The site on the NERD domain-containing protein from Heimdallarchaeum posed a mixed chemical problem: an exposed strand offered backbone hydrogen bonds, while the helical surface beside it interleaved acidic and hydrophobic side chains. The binder, a nanobody, had to accommodate all three. All structures and binding effects reported here were computed, not measured.

Target sequence: MEIDKVSKFILNRLKNGLTNESNLLHELNKAKLNTILMKSNMSIERFYSDVIFTEKERGSLLCNLLFHCSNPDLVLNNINWKDFEIIVSSAFDYSGYSTLHNYRIKTENKSNIEIDVIAFKFPFLFLIDCKYHKKSPPSYYSKAAVLQKKRLDYLIEVFPEIYSDLITRLGLPVRNVVKLIALVVSWKNVPIKISDGVPIVPLFKLSSFLKEIDEFEDEIYKFSFSISYSTSAIS

Starting nanobody: DVQLQASGGGSVQAGGSLRLSCVASQNISDFKFMGWYRQVPGSQRERVALIRGGFTSYAGSVEGRFTISRDNAKNSIYLQMNNLKPEDSAVYYCRAAGYNDYWGQGTQVTVSS

Modelled complex:
């Protein structure tokens, strides 16, 4: 099965810029291209410009491409693991979450822990591990869940040290309870599973999982933080 | 040489309350954070509650029922445990984390149905 022409055109723009595309322009469904650009909050002028896209623009385009193309598996064969992380970040953003990609937790002991995506929408702060590979799913994903739970356990201990940074960068509340949850997002479209309290959610089921999280909440390993600051301490 | 002495454990019926205390041999403001952990025989020690400055945090299983607090003048932290359940039965350890980690010797909590 061959990748559709709008997808090929967008992917070529993201890889190489717009240099020589005359043979694709004649056969292009411009209405479909304009729909994807509109959903990505990108003007046609911006898309055709010689300007390098930001990571957010790239993620938004790729996310909307995947959700609106005829064969998303073929699109994914043309992206790398870094692109999958920014697609997941954009999917959270479209669900109303503030996100950070490639968040690094630095400590005094020189241990650096990196979180692929961290996402916040009151009351949930998700620590997301992004699993792009199409390998055998049971042991691969359960191992990923164990590792992500360990990253959450570390973040719980250092949370007060990074809290003000997260307020600034993610908009965390100063006075409300925040629930910290580890999450694995996979490409492979498997049923949603909770492994050792960690949800494993395919990308295409992420929006429904987030809308229905109350149905899973009792099964999810989480840690809640309460902050007892006065409003005058917020500046 | 920092010492932590945990106390206040005991036996109660389900729905009852207990208050645990942990007294440190030095000023508790010198630590990064302090907290309570619990362990059932044959299981790993699990985090229950942490306190650092104005921040408190709790495992989901105890939120709304347990309250961690501290009294700097007494070099002590406390765990108020309300509406206790048989699942809360464990040895409870206090921890003080800083440059080094220090653990109390534990206090047994037993909740009967």
């Amino acid at each position: 099965m061959e990748i559709d022409k709008v997808s090929k055109f967008i992917l070529n723009r993201l890889k190489n810029g717009l240099t020589n595309e005359s043979n694709l322009l004649h056969e292009l469904n411009k209405a479909k291209l304009n729909t994807i650009l509109m959903k990505s909050n990108m003007s046609i002028e911006r898309f055709y410009s010689d300007v390098i896209f930001t990571e957010k623009e790239r993620g938004s385009l790729l996310c909307n491409l995947l959700f609106h193309c005829s064969n998303p598996d073929l699109v994914l064969n043309n992206i790398n693991w870094k692109d999958f992380e920014i697609i997941v970040s954009s999917a959270f953003d479209y669900s109303g979450y503030s996100t950070l990609h490639n968040y690094r937790i630095k400590t005094e002991n020189k241990s650096n822990i990196e979180i692929d995506v961290i996402a916040f929408k009151f009351p949930f702060l998700f620590l997301i591990d992004c699993k792009y590979h199409k390998k055998s799913p049971p042991s691969y994903y359960s191992k990923a869940a164990v590792l992500q739970k360990k990253r959450l356990d570390y973040l719980i201990e250092v949370f007060p040290e990074i809290y003000s940074d997260l307020i600034t960068r993610l908009g965390l509340p100063v006075r409300n309870v925040v629930k910290l949850i580890a999450l694995v997002v996979s490409w492979k479209n498997v049923p949603i599973k909770i492994s050792d309290g960690v949800p494993i959610v395919p990308l295409f089921k992420l929006s429904s999982f987030l809308k229905e999280i109350d149905e899973f909440e009792d099964e999810i390993y989480k840690f809640s933080f309460s902050i007892s600051y006065s409003t005058s301490a917020i500046s | 040489d920092v010492q932590l002495q945990a106390s206040g454990g005991g036996s109660v019926q389900a729905g009852g309350s207990l208050r645990l205390s942990c007294v440190a041999s030095q000023n508790i403001s010198d630590f990064k954070f302090m907290g309570w952990y619990r362990q059932v025989p044959g299981s790993q020690r699990e985090r229950v509650a942490l306190i650092r400055g104005g921040f408190t945090s709790y495992a989901g299983s105890v939120e709304g029922r347990f309250t961690i607090s501290r009294d700097n003048a007494k070099n002590s932290i406390y765990l108020q445990m309300n509406n206790l359940k048989p699942e809360d039965s464990a040895v409870y350890y206090c921890r003080a984390a800083g440059y080094n980690d220090y653990w109390g010797q534990g206090t047994q909590v037993t909740v009967s149905s």

Residues were numbered sequentially along each chain, without an antibody scheme. The binder's CDR2 initially paired with the target strand running from Lys222 to Ser228, and binder Arg47, Arg52 and Arg95 formed salt bridges with the acidic surface. Each variant was made from and compared with the incumbent, the best design up to that point.

The first variant changed binder Gly54 to Glu. The glycine had formed a backbone hydrogen bond with target Ser228. Predicted binding improved, and the variant became the incumbent. Glu54 only grazed target residues Ser226 to Ser230, so its contacts did not explain the gain.

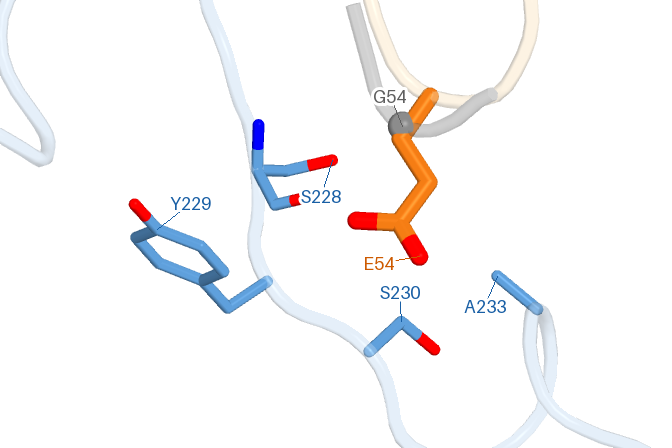
Gly54 to Glu near target Ser228, Tyr229 and Ser230, with the old side chain in gray, the new one in orange and target residues in blue. Each close-up shows one of several predicted models, with close polar atoms joined by dashes; only those that persist from model to model count as bonds in the text.

Binder Glu54, with its light contacts along that stretch, was next changed to His. This variant kept about the same predicted affinity, and Glu54 stayed. His54 made the backbone hydrogen bond with target Ser228, an interaction that requires no particular side chain.

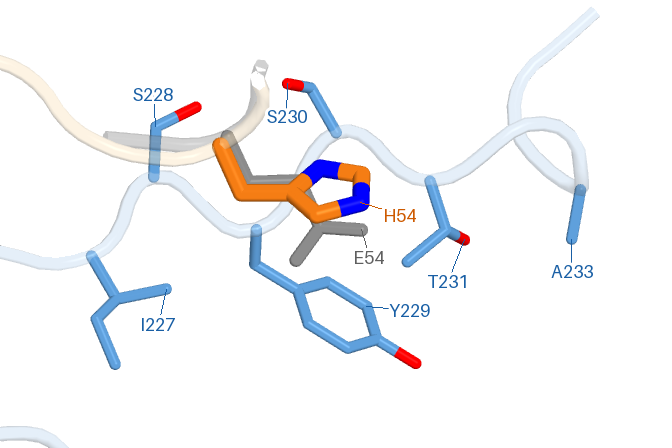
Glu54 to His beside target Ile227, Ser228, Tyr229 and Ser230.

Binder Phe55 to Ser replaced a ring that lay against target Pro160, Tyr163, Phe225 and Ile227. With this mutation, predicted affinity fell sharply. No reliable binding geometry emerged, plausibly because a small polar side chain left that hydrophobic cluster uncovered.

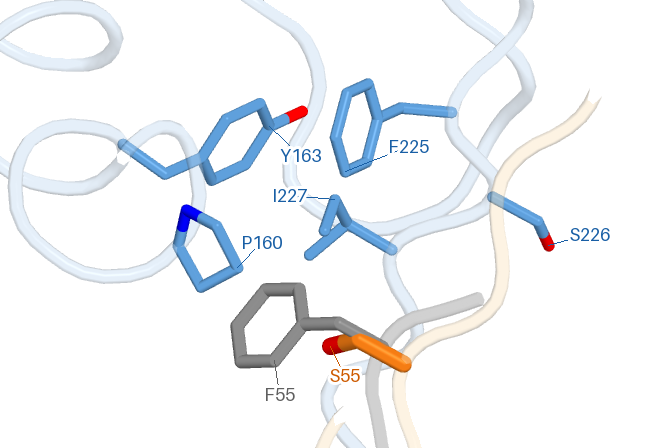
Phe55 to Ser with target Pro160, Tyr163, Phe225 and Ile227.

Another variant combined binder Phe55 to Val, at the same cluster, with Tyr58 to Ile, whose backbone had bonded to target Ser224. The predicted result was much worse binding. The complex could not be modelled with confidence, and this variant alone could not apportion the loss.

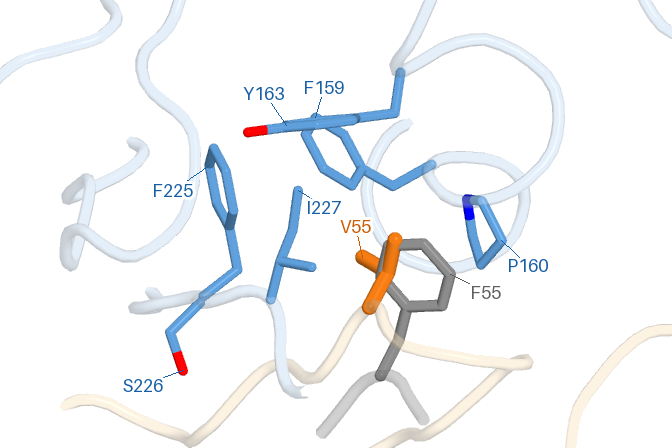
Phe55 to Val with target Phe159, Pro160, Tyr163, Phe225 and Ile227.

Binder Phe55 to Val was then tested alone, again removing the ring from the cluster. The variant was predicted to bind far worse. It too lacked a dependable pose, so this mutation sufficed to account for the double variant's loss. Valine is hydrophobic but was probably too short to span the site.

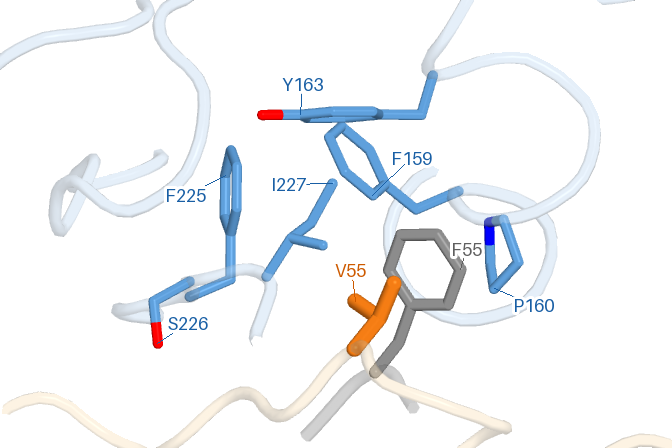
Phe55 to Val among target Pro160, Tyr163, Phe225 and Ile227.

Binder Arg52 to Met altered a CDR2 residue that touched target Pro160 and formed a salt bridge with Glu161. According to the prediction, the mutation made the binder far better at holding the target, and it was carried forward. Met52 packed against target Glu157, Pro160 and Phe225, while binder Leu50 and Glu63 lost packing contacts with Glu157 and Ser224, respectively. A flexible, apolar side chain may have suited the edge of the hydrophobic cluster better than a charge that was costly to desolvate.

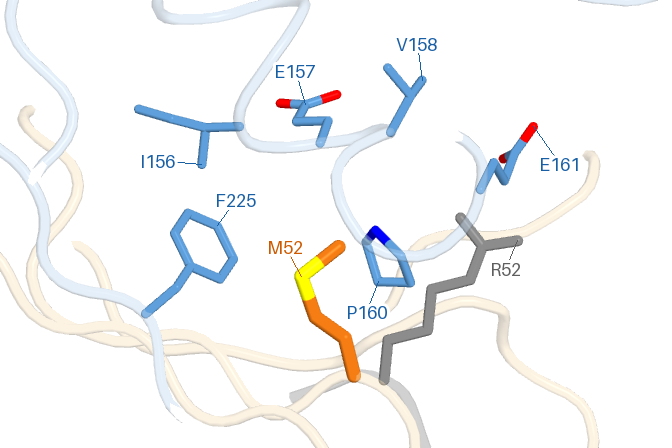
Arg52 to Met near target Glu157, Pro160, Glu161 and Phe225.

Binder Ala59, which rested on target Phe223, was changed to Met. Predicted binding was preserved, and the incumbent was retained. The longer side chain still engaged only Phe223, apparently finding no further surface to use.

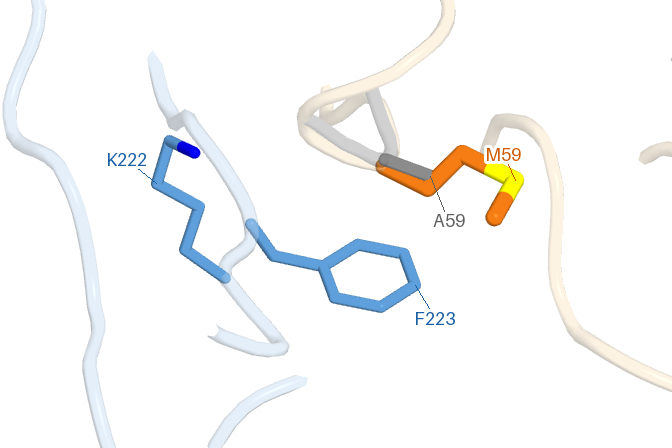
Ala59 to Met beside target Lys222 and Phe223.

Binder Ile51 to Arg affected a CDR2 residue without persistent target contacts. The variant lost much of its predicted affinity. Arg51 made no lasting contact either, although binder Lys32 gained a salt bridge with target Glu161. The contacts did not explain the loss; this position usually faces the nanobody core, where a charge could have disturbed the support for CDR2.

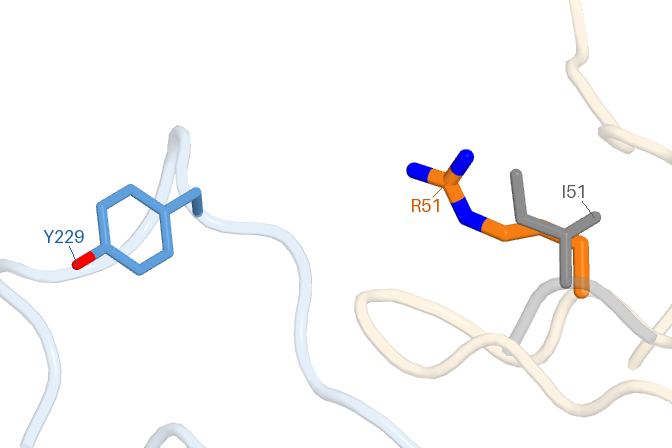
Ile51 to Arg, shown with target Tyr229.

Binder Glu54, still only brushing target Ser226 to Tyr229, was returned to Gly. Predicted affinity fell, and Glu54 was kept. The glycine lightly touched target Ser226 and Ser228, and binder Glu63 regained its packing on Ser224. Since Glu and His had performed alike, glycine's backbone flexibility seemed a likelier cause than the missing charge.

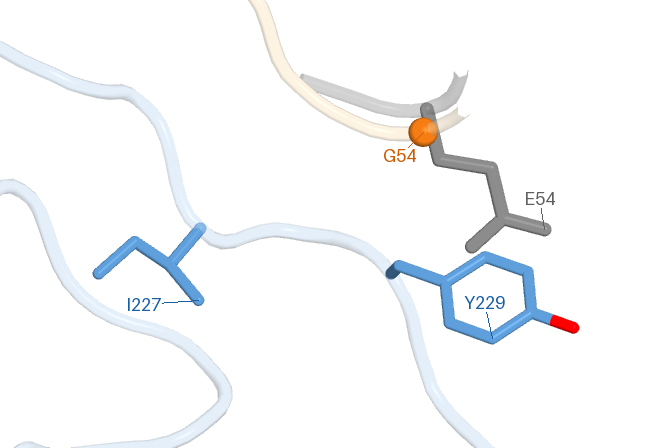
Glu54 to Gly near target Ile227 and Tyr229.

Binder Ser57 to Phe was paired with Arg95 to Gly. The serine had contacted target Phe225, and the CDR3 arginine had formed a salt bridge with Glu157. The predicted outcome was weaker binding. Phe57 reached target Ile156, Phe159 and Phe225, but Gly95 made no stable contact, and binder Arg47 and Met52 lost their packing on Ile156 and Phe225, respectively. Crowding by the ring, the missing salt bridge, or both could have been responsible.

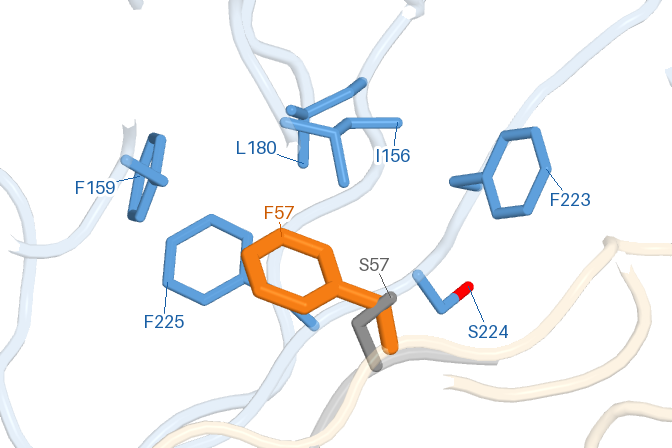
Ser57 to Phe with target Ile156, Phe159, Phe223 and Phe225.

Binder Leu50 to Gly was combined with Thr56 to Ser. The leucine had just reached target Ile156, and the threonine had bonded to Ser226 through the backbone and through a further hydrogen bond. The variant was predicted to bind much more weakly. Gly50 lost contact and Ser56 kept only the backbone bond, and new contacts elsewhere, including binder Met52 on target Ile156, did not compensate. A cavity at position 50 or weaker strand pairing at 56 was plausible, but neither mutation was isolated.

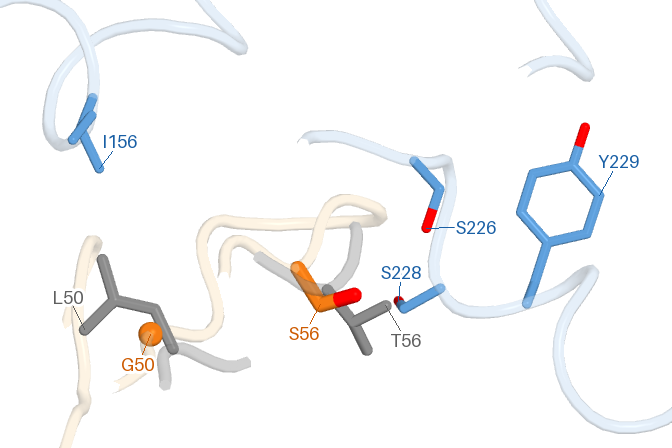
Leu50 to Gly and Thr56 to Ser with target Ile156, Ser226 and Ser228.

Binder Phe55 to Tyr added a hydroxyl to a ring now surrounded by target Phe159, Pro160, Tyr163, Phe225 and Ile227. According to the prediction, this left the binder far worse at holding the target. No trustworthy pose was obtained. Together with the Ser and Val results, this suggested a snug apolar pocket that needed a full ring and had no room or partner for a hydroxyl.

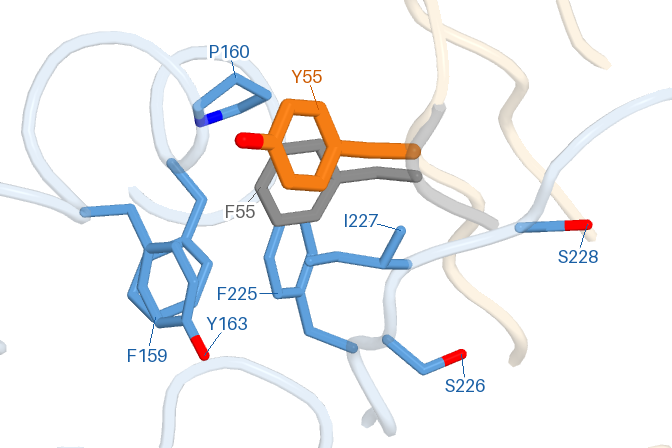
Phe55 to Tyr among target Phe159, Pro160, Tyr163, Phe225 and Ile227.

Binder Arg95, the salt-bridge partner of target Glu157, was changed to Leu. Predicted binding was impaired. Leu95 found no consistent contact, and a bridge from binder Lys32 to target Glu161 did not offset the loss. The charge pair therefore appeared useful, and its removal may also have explained the earlier Gly95 result.

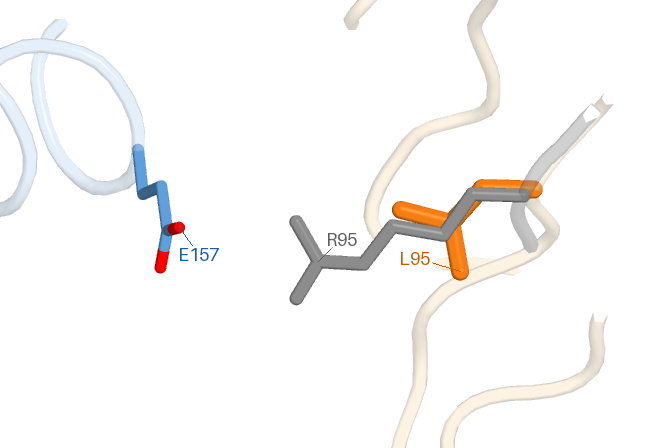
Arg95 to Leu opposite target Glu157.

Binder Tyr58 to Phe removed the hydroxyl from a residue whose backbone bonded to target Ser224. The variant kept its predicted affinity and did not displace the incumbent. The backbone bond persisted, suggesting that the hydroxyl was dispensable. The bridge from binder Lys32 to target Glu161 appeared again, without evident benefit.

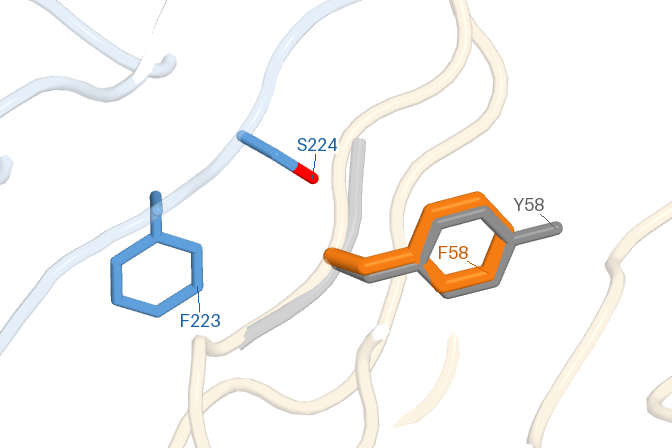
Tyr58 to Phe beside target Phe223 and Ser224.

Binder Ser57 to Ala and Ala59 to Leu were introduced together, at positions that had touched target Phe225 and Phe223, respectively. Predicted affinity rose, and the variant became the incumbent. Ala57 contacted both phenylalanines, Leu59 packed against target Tyr221 and Phe223, and binder Lys32 bridged to Glu161. Better apolar coverage of the strand's aromatic face was a reasonable explanation, although neither mutation could be credited alone.

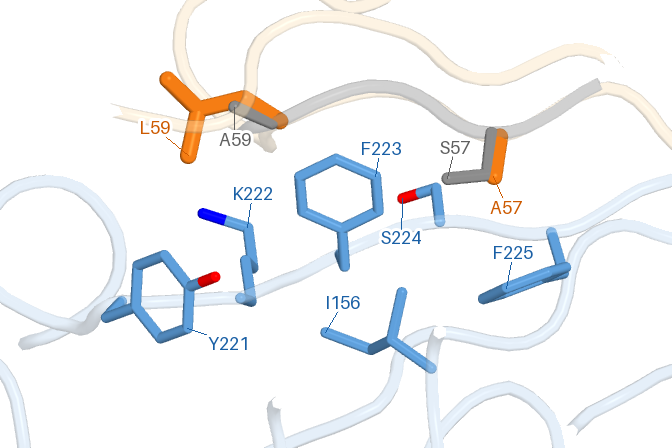
Ser57 to Ala and Ala59 to Leu along target Tyr221, Phe223 and Phe225.

This variant was the best overall, carrying Arg52 to Met, Gly54 to Glu, Ser57 to Ala and Ala59 to Leu. It was predicted to bind far better than the starting nanobody, with a confidently modelled interface.

Final nanobody: DVQLQASGGGSVQAGGSLRLSCVASQNISDFKFMGWYRQVPGSQRERVALIMGEFTAYLGSVEGRFTISRDNAKNSIYLQMNNLKPEDSAVYYCRAAGYNDYWGQGTQVTVSS

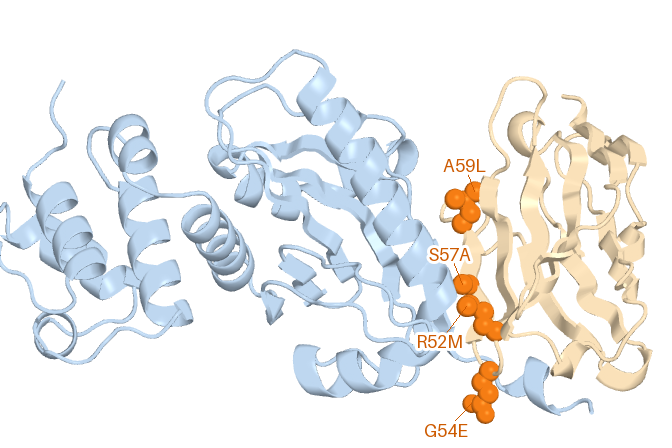
The final complex, with the target in pale blue, the binder in pale orange and side chains that differ from the start as orange spheres.

The predictions favored a binder whose backbone paired with the target strand at positions 54, 56, 58 and 60 while apolar side chains covered the adjoining hydrophobic surface. That meant Phe at binder position 55 for the pocket around target Pro160, Tyr163 and Phe225, Met at 52 beside it, and Ala57 with Leu59 over the strand's aromatic residues. Positive charge was favored at position 95, facing target Glu157; binder Arg47 also bridged to Asp153 and Glu157 but was never varied. Position 54 accepted Glu or His, and 58 accepted Tyr or Phe. The predictions argued against shrinking or hydroxylating Phe55, placing Arg at 51 or 52, leaving Gly at 54, removing the charge at 95, and trimming Leu50 and Thr56 together.